The target was the fatty acid kinase subunit A-like middle domain-containing protein from the Terrabacteria group.

Target sequence: MLEFKYDTQLLIEGENLDEDAINDYFTNNFKGDCLLAVGDEELIKIHFHTNEPWEVMEYCSSLGEIYDIVIEDMDRQARGLHG

Starting minibinder sequence: MPLDEELARELEEFAEEVLEEGSLSEETFERFFDNFVKRVIDEELYFYLFLLYRRFKRGGSLSPEKFASKLKKIVYVFLYYYR

Co-folded model of the target and the binder:
């Protein structure tokens, strides 16, 4: 059993995006691990392991247009199943 | 493996060189691009390194300390946790 089952990845496209503020928000508001939030004021790529990817999607969608969304169930993958 | 241990060591050493220099010049960033970014085959790792490079080129705020910290975080996640 993995502590965080969903590998959650997406792009955020917008204006005046603040990478440091986004990193802080994830740290303070979401339970998860392996956070990467990297980019600039117009484009940020997110990687995050979490059990509540819907919370992540809601927050990120408030910042800009989200796309290239991939959510994979790593617990199922570890069991040899499609996740 | 998206990131082999030799490349990981080279990236971490580059991060330390940037810290020791105490500055993040255009020449230093072109070395980052030429020696690492454009040579990475893994599409996900390439994209994160490219976004870090892009932030610098677009005049974003990126101190030597922030660059090194973000680069080391990318290396750590890809070496141990990514996918």
């Amino acid at each position: 059993m993995l502590e965080f089952k969903y590998d959650t990845q997406l792009l955020i496209e917008g204006e005046n995006l603040d990478e440091d503020a986004i990193n802080d928000y994830f740290t303070n508001n979401f339970k998860g691990d392996c956070l990467l939030a990297v980019g600039d004021e117009e484009l940020i790529k997110i990687h995050f392991h979490t059990n509540e990817p819907w919370e992540v999607m809601e927050y990120c969608s408030s910042l800009g247009e989200i796309y290239d969304i991939v959510i994979e169930d790593m617990d199922r993958q570890a069991r040899g199943l499609h996740g | 493996m998206p990131l082999d241990e030799e490349l990981a060591r080279e990236l971490e050493e580059f991060a330390e060189e940037v810290l020791e220099e105490g500055s993040l010049s255009e020449e230093t960033f072109e070395r980052f691009f030429d020696n690492f970014v454009k040579r990475v085959i893994d599409e996900e790792l390439y994209f994160y390194l490219f976004l870090l490079y892009r932030r610098f080129k677009r005049g974003g705020s990126l101190s030597p300390e922030k660059f090194a910290s973000k680069l080391k975080k990318i290396v750590y996640v890809f070496l141990y946790y990514y996918r």

Every structure and outcome here was computed rather than measured, with each effect judged by comparing predicted interfaces.

For the first candidate, Phe47Glu with Arg55Lys in the binder's third helix, we expected stronger binding than for the starting design. Phe47 had rested on the target's Leu11 and Lys45, whereas Glu47 gave up Leu11 and paired its charge with Lys45. Lys55 kept the arginine's salt bridge to the target's Glu19, and also packed against Glu19 and Gly39 and hydrogen-bonded to the Gly39 backbone. Either change could have outweighed the loss of binder Tyr82's contacts. Both were kept, and this became the working design.

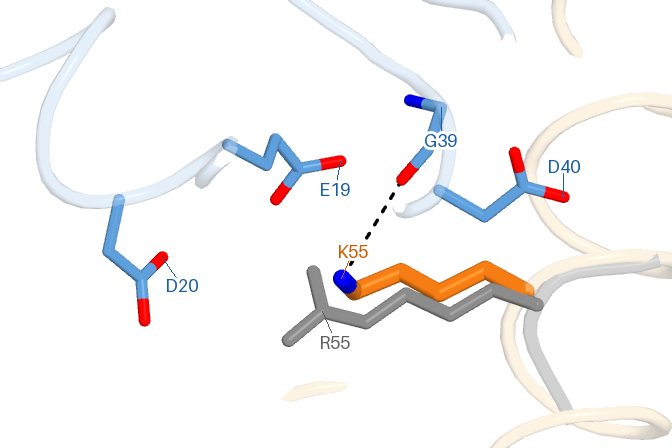
Arg55Lys is shown with the old side chain in gray, the new one in orange and the target's Glu19, Asp20, Gly39 and Asp40 in blue. Dashes in these pictures mark polar contacts in a single prediction; some don't hold up in repeat predictions, and the text doesn't count them.

Next came Leu51Phe in helix 3 and Val77Ile in helix 4, and predicted binding was greatly diminished. Both side chains touched more than before, Phe51 adding the target's Leu11 and Ile77 its His47. Their neighbours suffered, though: binder Tyr48 lost its contacts with the target's Val38 and His47 backbone, and binder Glu44 lost its salt bridge to Lys45 and came near the like-charged Asp7. The added bulk may have disturbed how the helices sat, and the pair was dropped.

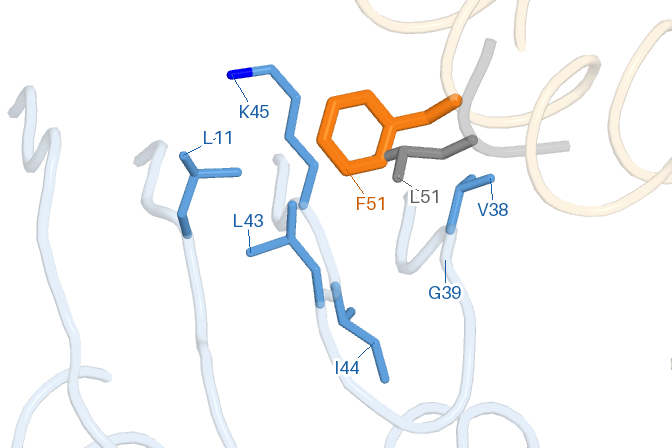
Leu51Phe is shown near the target's Leu11, Val38, Leu43 and Lys45.

With Arg58Asp, in helix 3, modelled binding worsened. The arginine had formed salt bridges with the target's Asp40 and Glu42, while the aspartate made no lasting contact. A short, negative side chain was presumably a poor partner for this acidic patch, so Arg58 stayed.

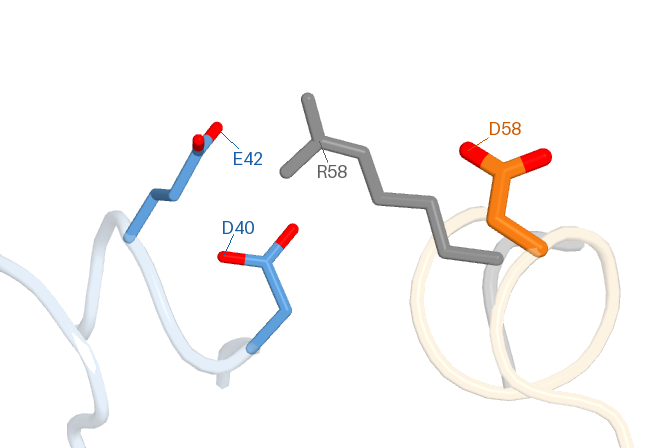
Arg58Asp is shown beside the target's Asp40 and Glu42.

Tyr48Phe, also in helix 3, was predicted to make the binder more potent than the working design. The tyrosine had lain across Leu36, Val38 and Lys45 on the target's strands and hydrogen-bonded to the His47 backbone. Phenylalanine gave up that bond, kept the packing and extended it to His47, while binder Glu44 traded its salt bridge with Lys45 for packing there and a hydrogen bond to His47. The ring probably settled better on this largely nonpolar surface without its hydroxyl. The change was carried forward.

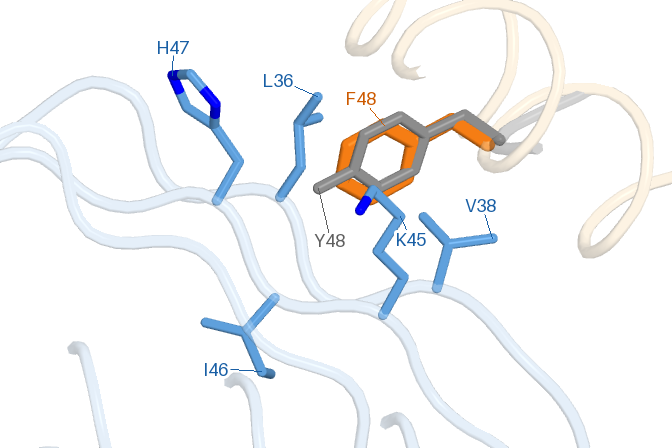
Tyr48Phe is shown against the target's Leu36, Val38, Lys45 and His47.

According to the structural model, Lys66Arg in helix 4 left binding essentially unaffected. Both side chains formed a salt bridge with Asp20 on a helix of the target, so one positive group seemed as good as the other. Lys66 was retained.

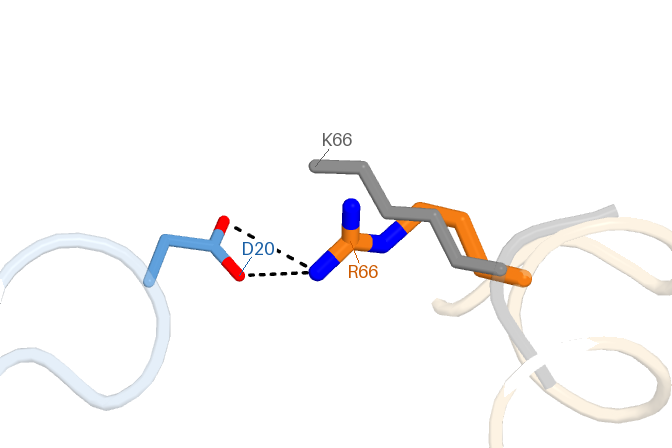
Lys66Arg is shown next to the target's Asp20.

For the variant combining Phe48Gly, Tyr81Gln and Arg83Lys, we expected far weaker binding. Glycine only grazed the target's Val38 and Lys45, vacating the surface the ring had covered. In helix 4, Gln81 lost the tyrosine's packing on the target's Cys34 and His49, and the terminal Lys83 merely brushed Asp7 and Met74 of the target. Losing the aromatic rings was the likely cost, though their shares could not be separated. None of these changes was kept.

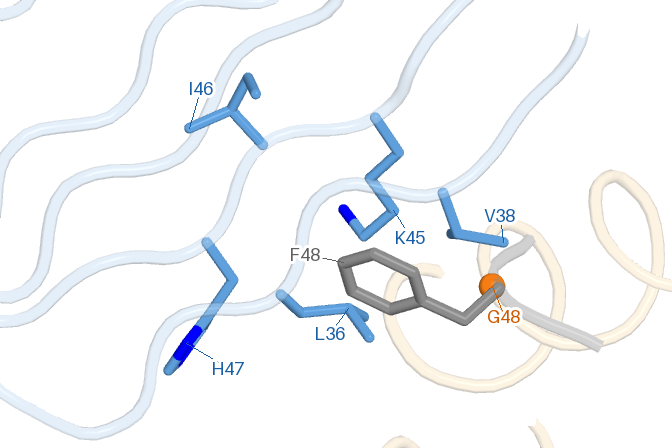
Phe48Gly is shown facing the target's Leu36, Val38, Lys45 and His47.

The next candidate combined Leu7Ile and Leu19Lys in helix 1 with Val77Met in helix 4, and computed binding was enhanced. Neither helix 1 position engaged the target before or after. Met77 packed on the target's Cys34 and Leu36 as valine had, but binder Tyr82 now joined it there and hydrogen-bonded to the Cys34 backbone. Meanwhile binder Lys66 and Phe78 lost their contacts. A flexible methionine may have helped the binder's tail settle, though an indirect effect from helix 1 could not be excluded. All three changes entered the working design.

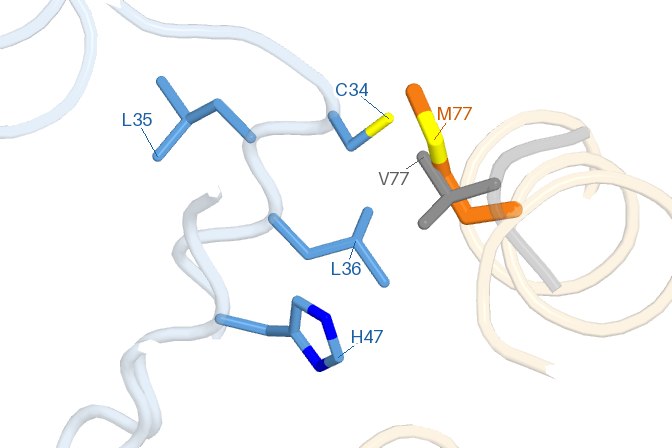
Val77Met is shown near the target's Cys34, Leu35, Leu36 and His47.

Predicted binding held with Phe78Tyr in helix 4. Neither ring made steady contact with the target, which probably left the new hydroxyl nothing to contribute. The phenylalanine stayed.

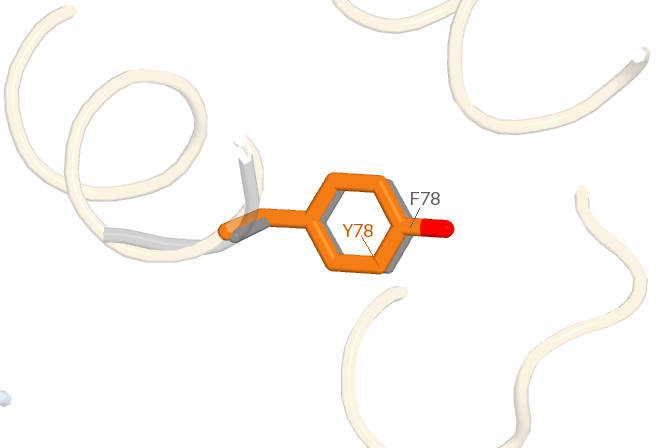
Phe78Tyr is shown with no target residue close enough to draw.

Glu43Lys, in helix 3, gave a binder expected to be about as potent as the working design. The glutamate had had no regular partner, and the lysine reached Asp68 in a target loop. That salt bridge brought no evident benefit, perhaps because exposed charges are already well satisfied by water, and it was not adopted.

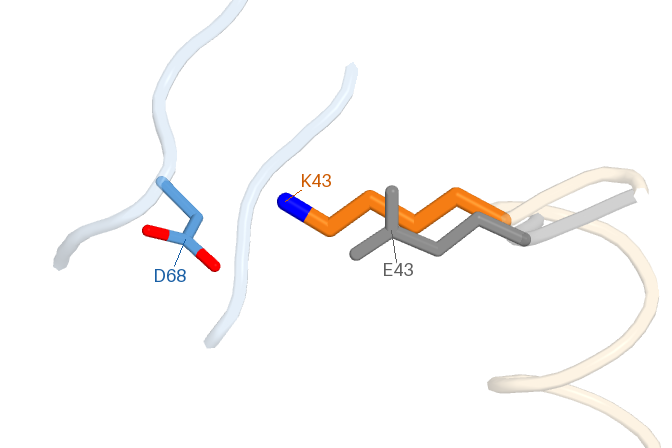
Glu43Lys is shown beside the target's Asp68.

In the model, Pro64Ala in helix 4 also left binding about the same. Neither residue engaged the target and the other contacts were unchanged, so the proline remained.

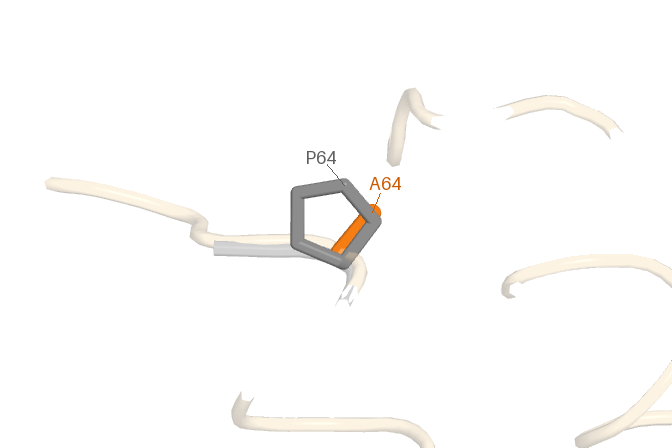
Pro64Ala is shown with no target residue within drawing range.

For the helix 3 combination of Phe48Tyr, Arg54Val and Arg58Lys, we expected much weaker binding. Tyr48 kept the ring's packing and hydrogen-bonded to the backbone of the target's Leu36 and His47, and Lys58 preserved the salt bridges to Asp40 and Glu42. Val54, however, could not replace the arginine's bridge to Asp40, and binder Leu51 came off the target's Val38. Since tyrosine had already fared worse at position 48, the hydroxyl and the missing charge may both have counted. The candidate was set aside.

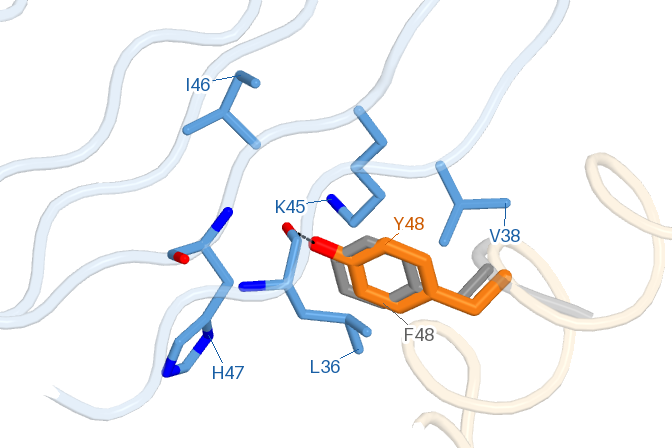
Phe48Tyr is shown against the target's Leu36, Val38, Lys45 and His47.

Arg54Asn, Met77Trp and Tyr82Leu were then examined together, and predicted binding fell sharply. Asn54 scarcely reached the target's Asp40, so that salt bridge was again lost. Trp77 left the target's Cys34 for His47 while staying on Leu36. In the binder's tail, Tyr82 had packed on Cys34, Leu36, His47 and His49 and bonded to the target's backbone at Cys34 and Leu36. Leu82 instead lay against the target's Leu2 and Met74, with a backbone hydrogen bond to His49. These new contacts apparently did not make up for the old ones, and the working design stood.

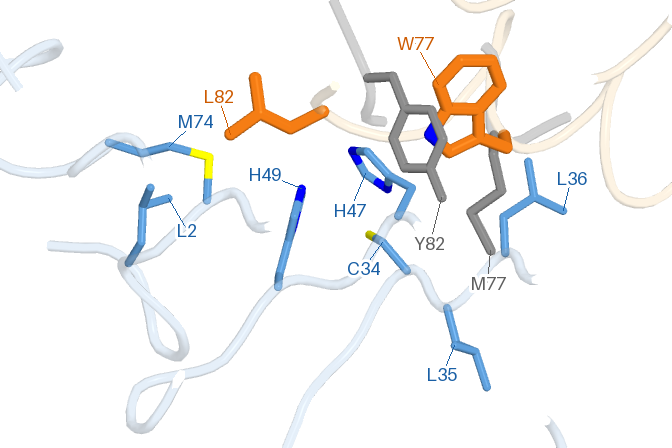
Tyr82Leu and Met77Trp are shown among the target's Leu2, Cys34, Leu36, His47, His49 and Met74.

With Lys55Thr, Ile74Met and Tyr82Leu, modelled binding worsened greatly. Thr55 kept the hydrogen bond to the target's Gly39 backbone but lost the packing and the salt bridge to Glu19. In helix 4, Met74 covered the target's Leu36 and Val38 as isoleucine had, while Leu82 found no stable contact this time. The losses at positions 55 and 82 seemed the likelier causes, and nothing was carried forward.

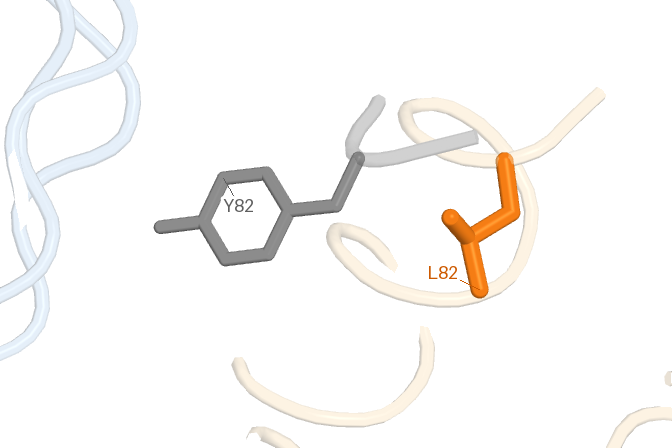
Tyr82Leu is shown with the old binder laid onto the new pose and no target residue near enough to draw.

Met1Pro at the N-terminus, with Gly59Ser in helix 3, was predicted to leave the binder far less potent. Neither position engaged the target before or after, yet the pose shifted. Binder Glu44 lost the target's Lys45 and His47, and binder Phe48 picked up Leu11 and Leu43. The contacts did not explain why the binder moved, and both changes were discarded.

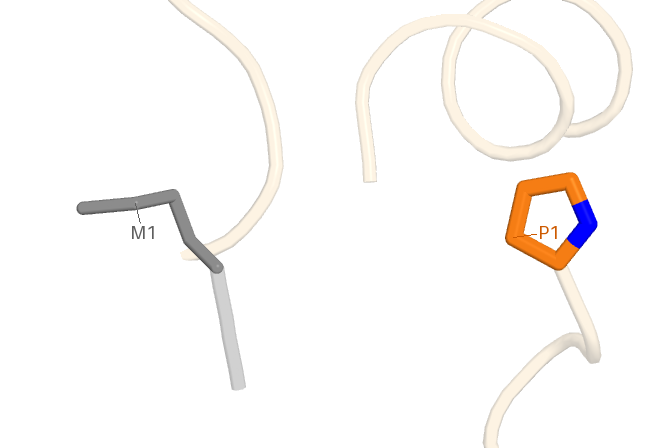
Met1Pro is shown with the old binder laid onto the new pose and no target residue close enough to draw.

According to the model, pairing Glu43Lys with Lys66Arg left binding roughly unchanged. Both positions went from no steady contact to a salt bridge, Lys43 with the target's Asp68 and Arg66 with its Asp20, while binder Tyr82 lost its packing on Cys34. The changes offered no more together than they had separately, and were not kept.

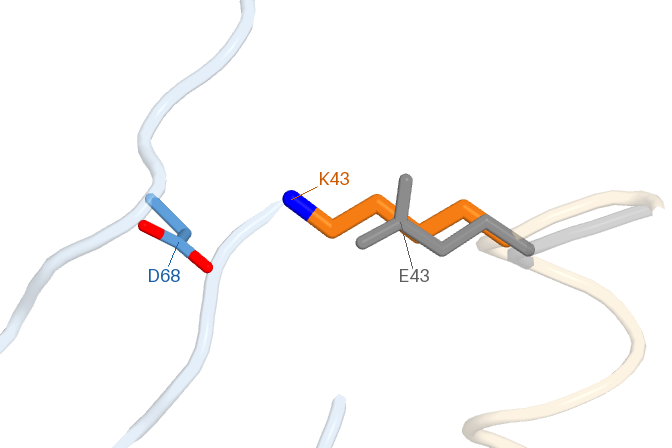
Glu43Lys, from the paired variant, is shown beside the target's Asp68.

For Lys66Arg with Val75Ala, both in helix 4, we expected weaker binding. Arg66 again reached the target's Asp20, though binder Lys70 lost its own bridge there. Position 75 made no steady contact either way, yet binder Leu51 and Ile74 both lost their packing on the target's Val38. Because Lys66Arg had been neutral before, suspicion fell on the alanine, which may have loosened the binder's internal packing. The pair was dropped.

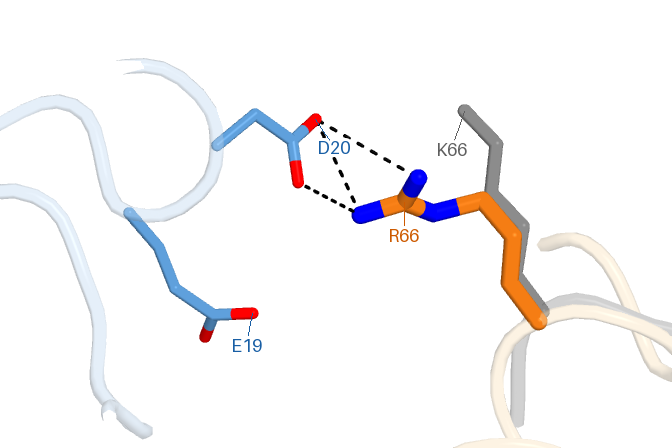
Lys66Arg is shown near the target's Glu19 and Asp20.

Glu44Asp, Leu51Asn and Tyr81Arg were examined as a set, and predicted binding was severely diminished. Glu44 had engaged the target's Lys45 and His47, Leu51 its Val38, Leu43 and Lys45, and Tyr81 its Cys34. The variant could not be placed on the target with confidence, so its contacts could not be read. Shortening the glutamate and putting polar groups at packing positions were all plausible liabilities. The working design was left as it was.

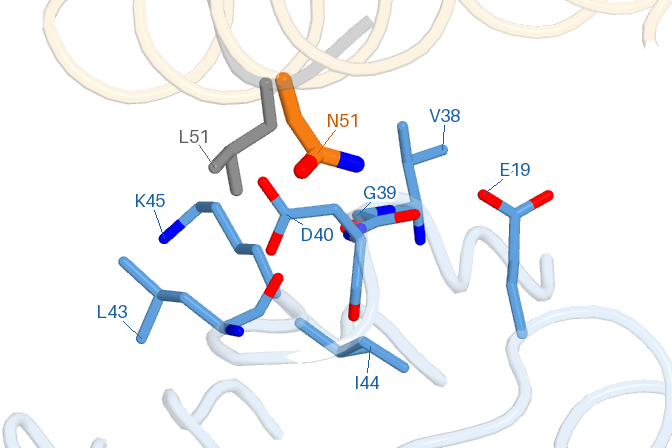
Leu51Asn is shown with the variant laid onto the earlier design's pose, near the target's Val38, Gly39, Leu43 and Lys45.

The best design overall was therefore the seventh candidate, carrying Leu7Ile, Leu19Lys, Phe47Glu, Tyr48Phe, Arg55Lys and Val77Met. Its interface was modelled with confidence, and it was predicted to bind far better than the starting design.

Final sequence: MPLDEEIARELEEFAEEVKEEGSLSEETFERFFDNFVKRVIDEELYEFLFLLYRKFKRGGSLSPEKFASKLKKIVYMFLYYYR

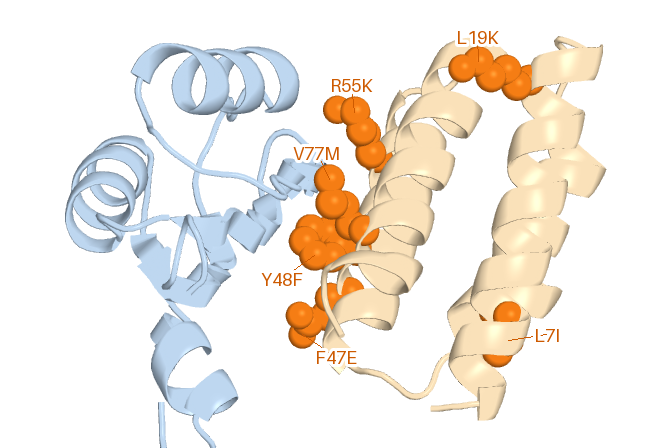
The whole final complex is shown with the target in pale blue, the binder in pale orange and the side chains that differ from the start as orange spheres.

The predictions favored a binder that laid nonpolar side chains from helices 3 and 4 across the target's Cys34, Leu36, Val38, Leu43 and the stem of Lys45. That meant phenylalanine rather than tyrosine at binder position 48, leucine at 51, isoleucine at 74 and methionine at 77, with tyrosines at 81 and 82 by Cys34. Around this patch they favored complementary charge: Lys55 and Lys70 toward the target's Glu19 and Asp20, Arg54 and Arg58 toward its Asp40 and Glu42, and Glu44 and Glu47 toward its Lys45 and His47. Binder Lys73 added a hydrogen bond to the target's Leu35 backbone.

The models disfavored an acid at binder position 58 and gave no reward for extra salt bridges from 43 or 66. Candidates also fared badly when they removed the rings at 48, 81 or 82, lost the positive charge at 54 or 55, made 51 polar, or put large aromatics at 51 or 77, though these changes always came with others. Even positions away from the interface, such as 1, 59 and 75, could not be assumed free to vary.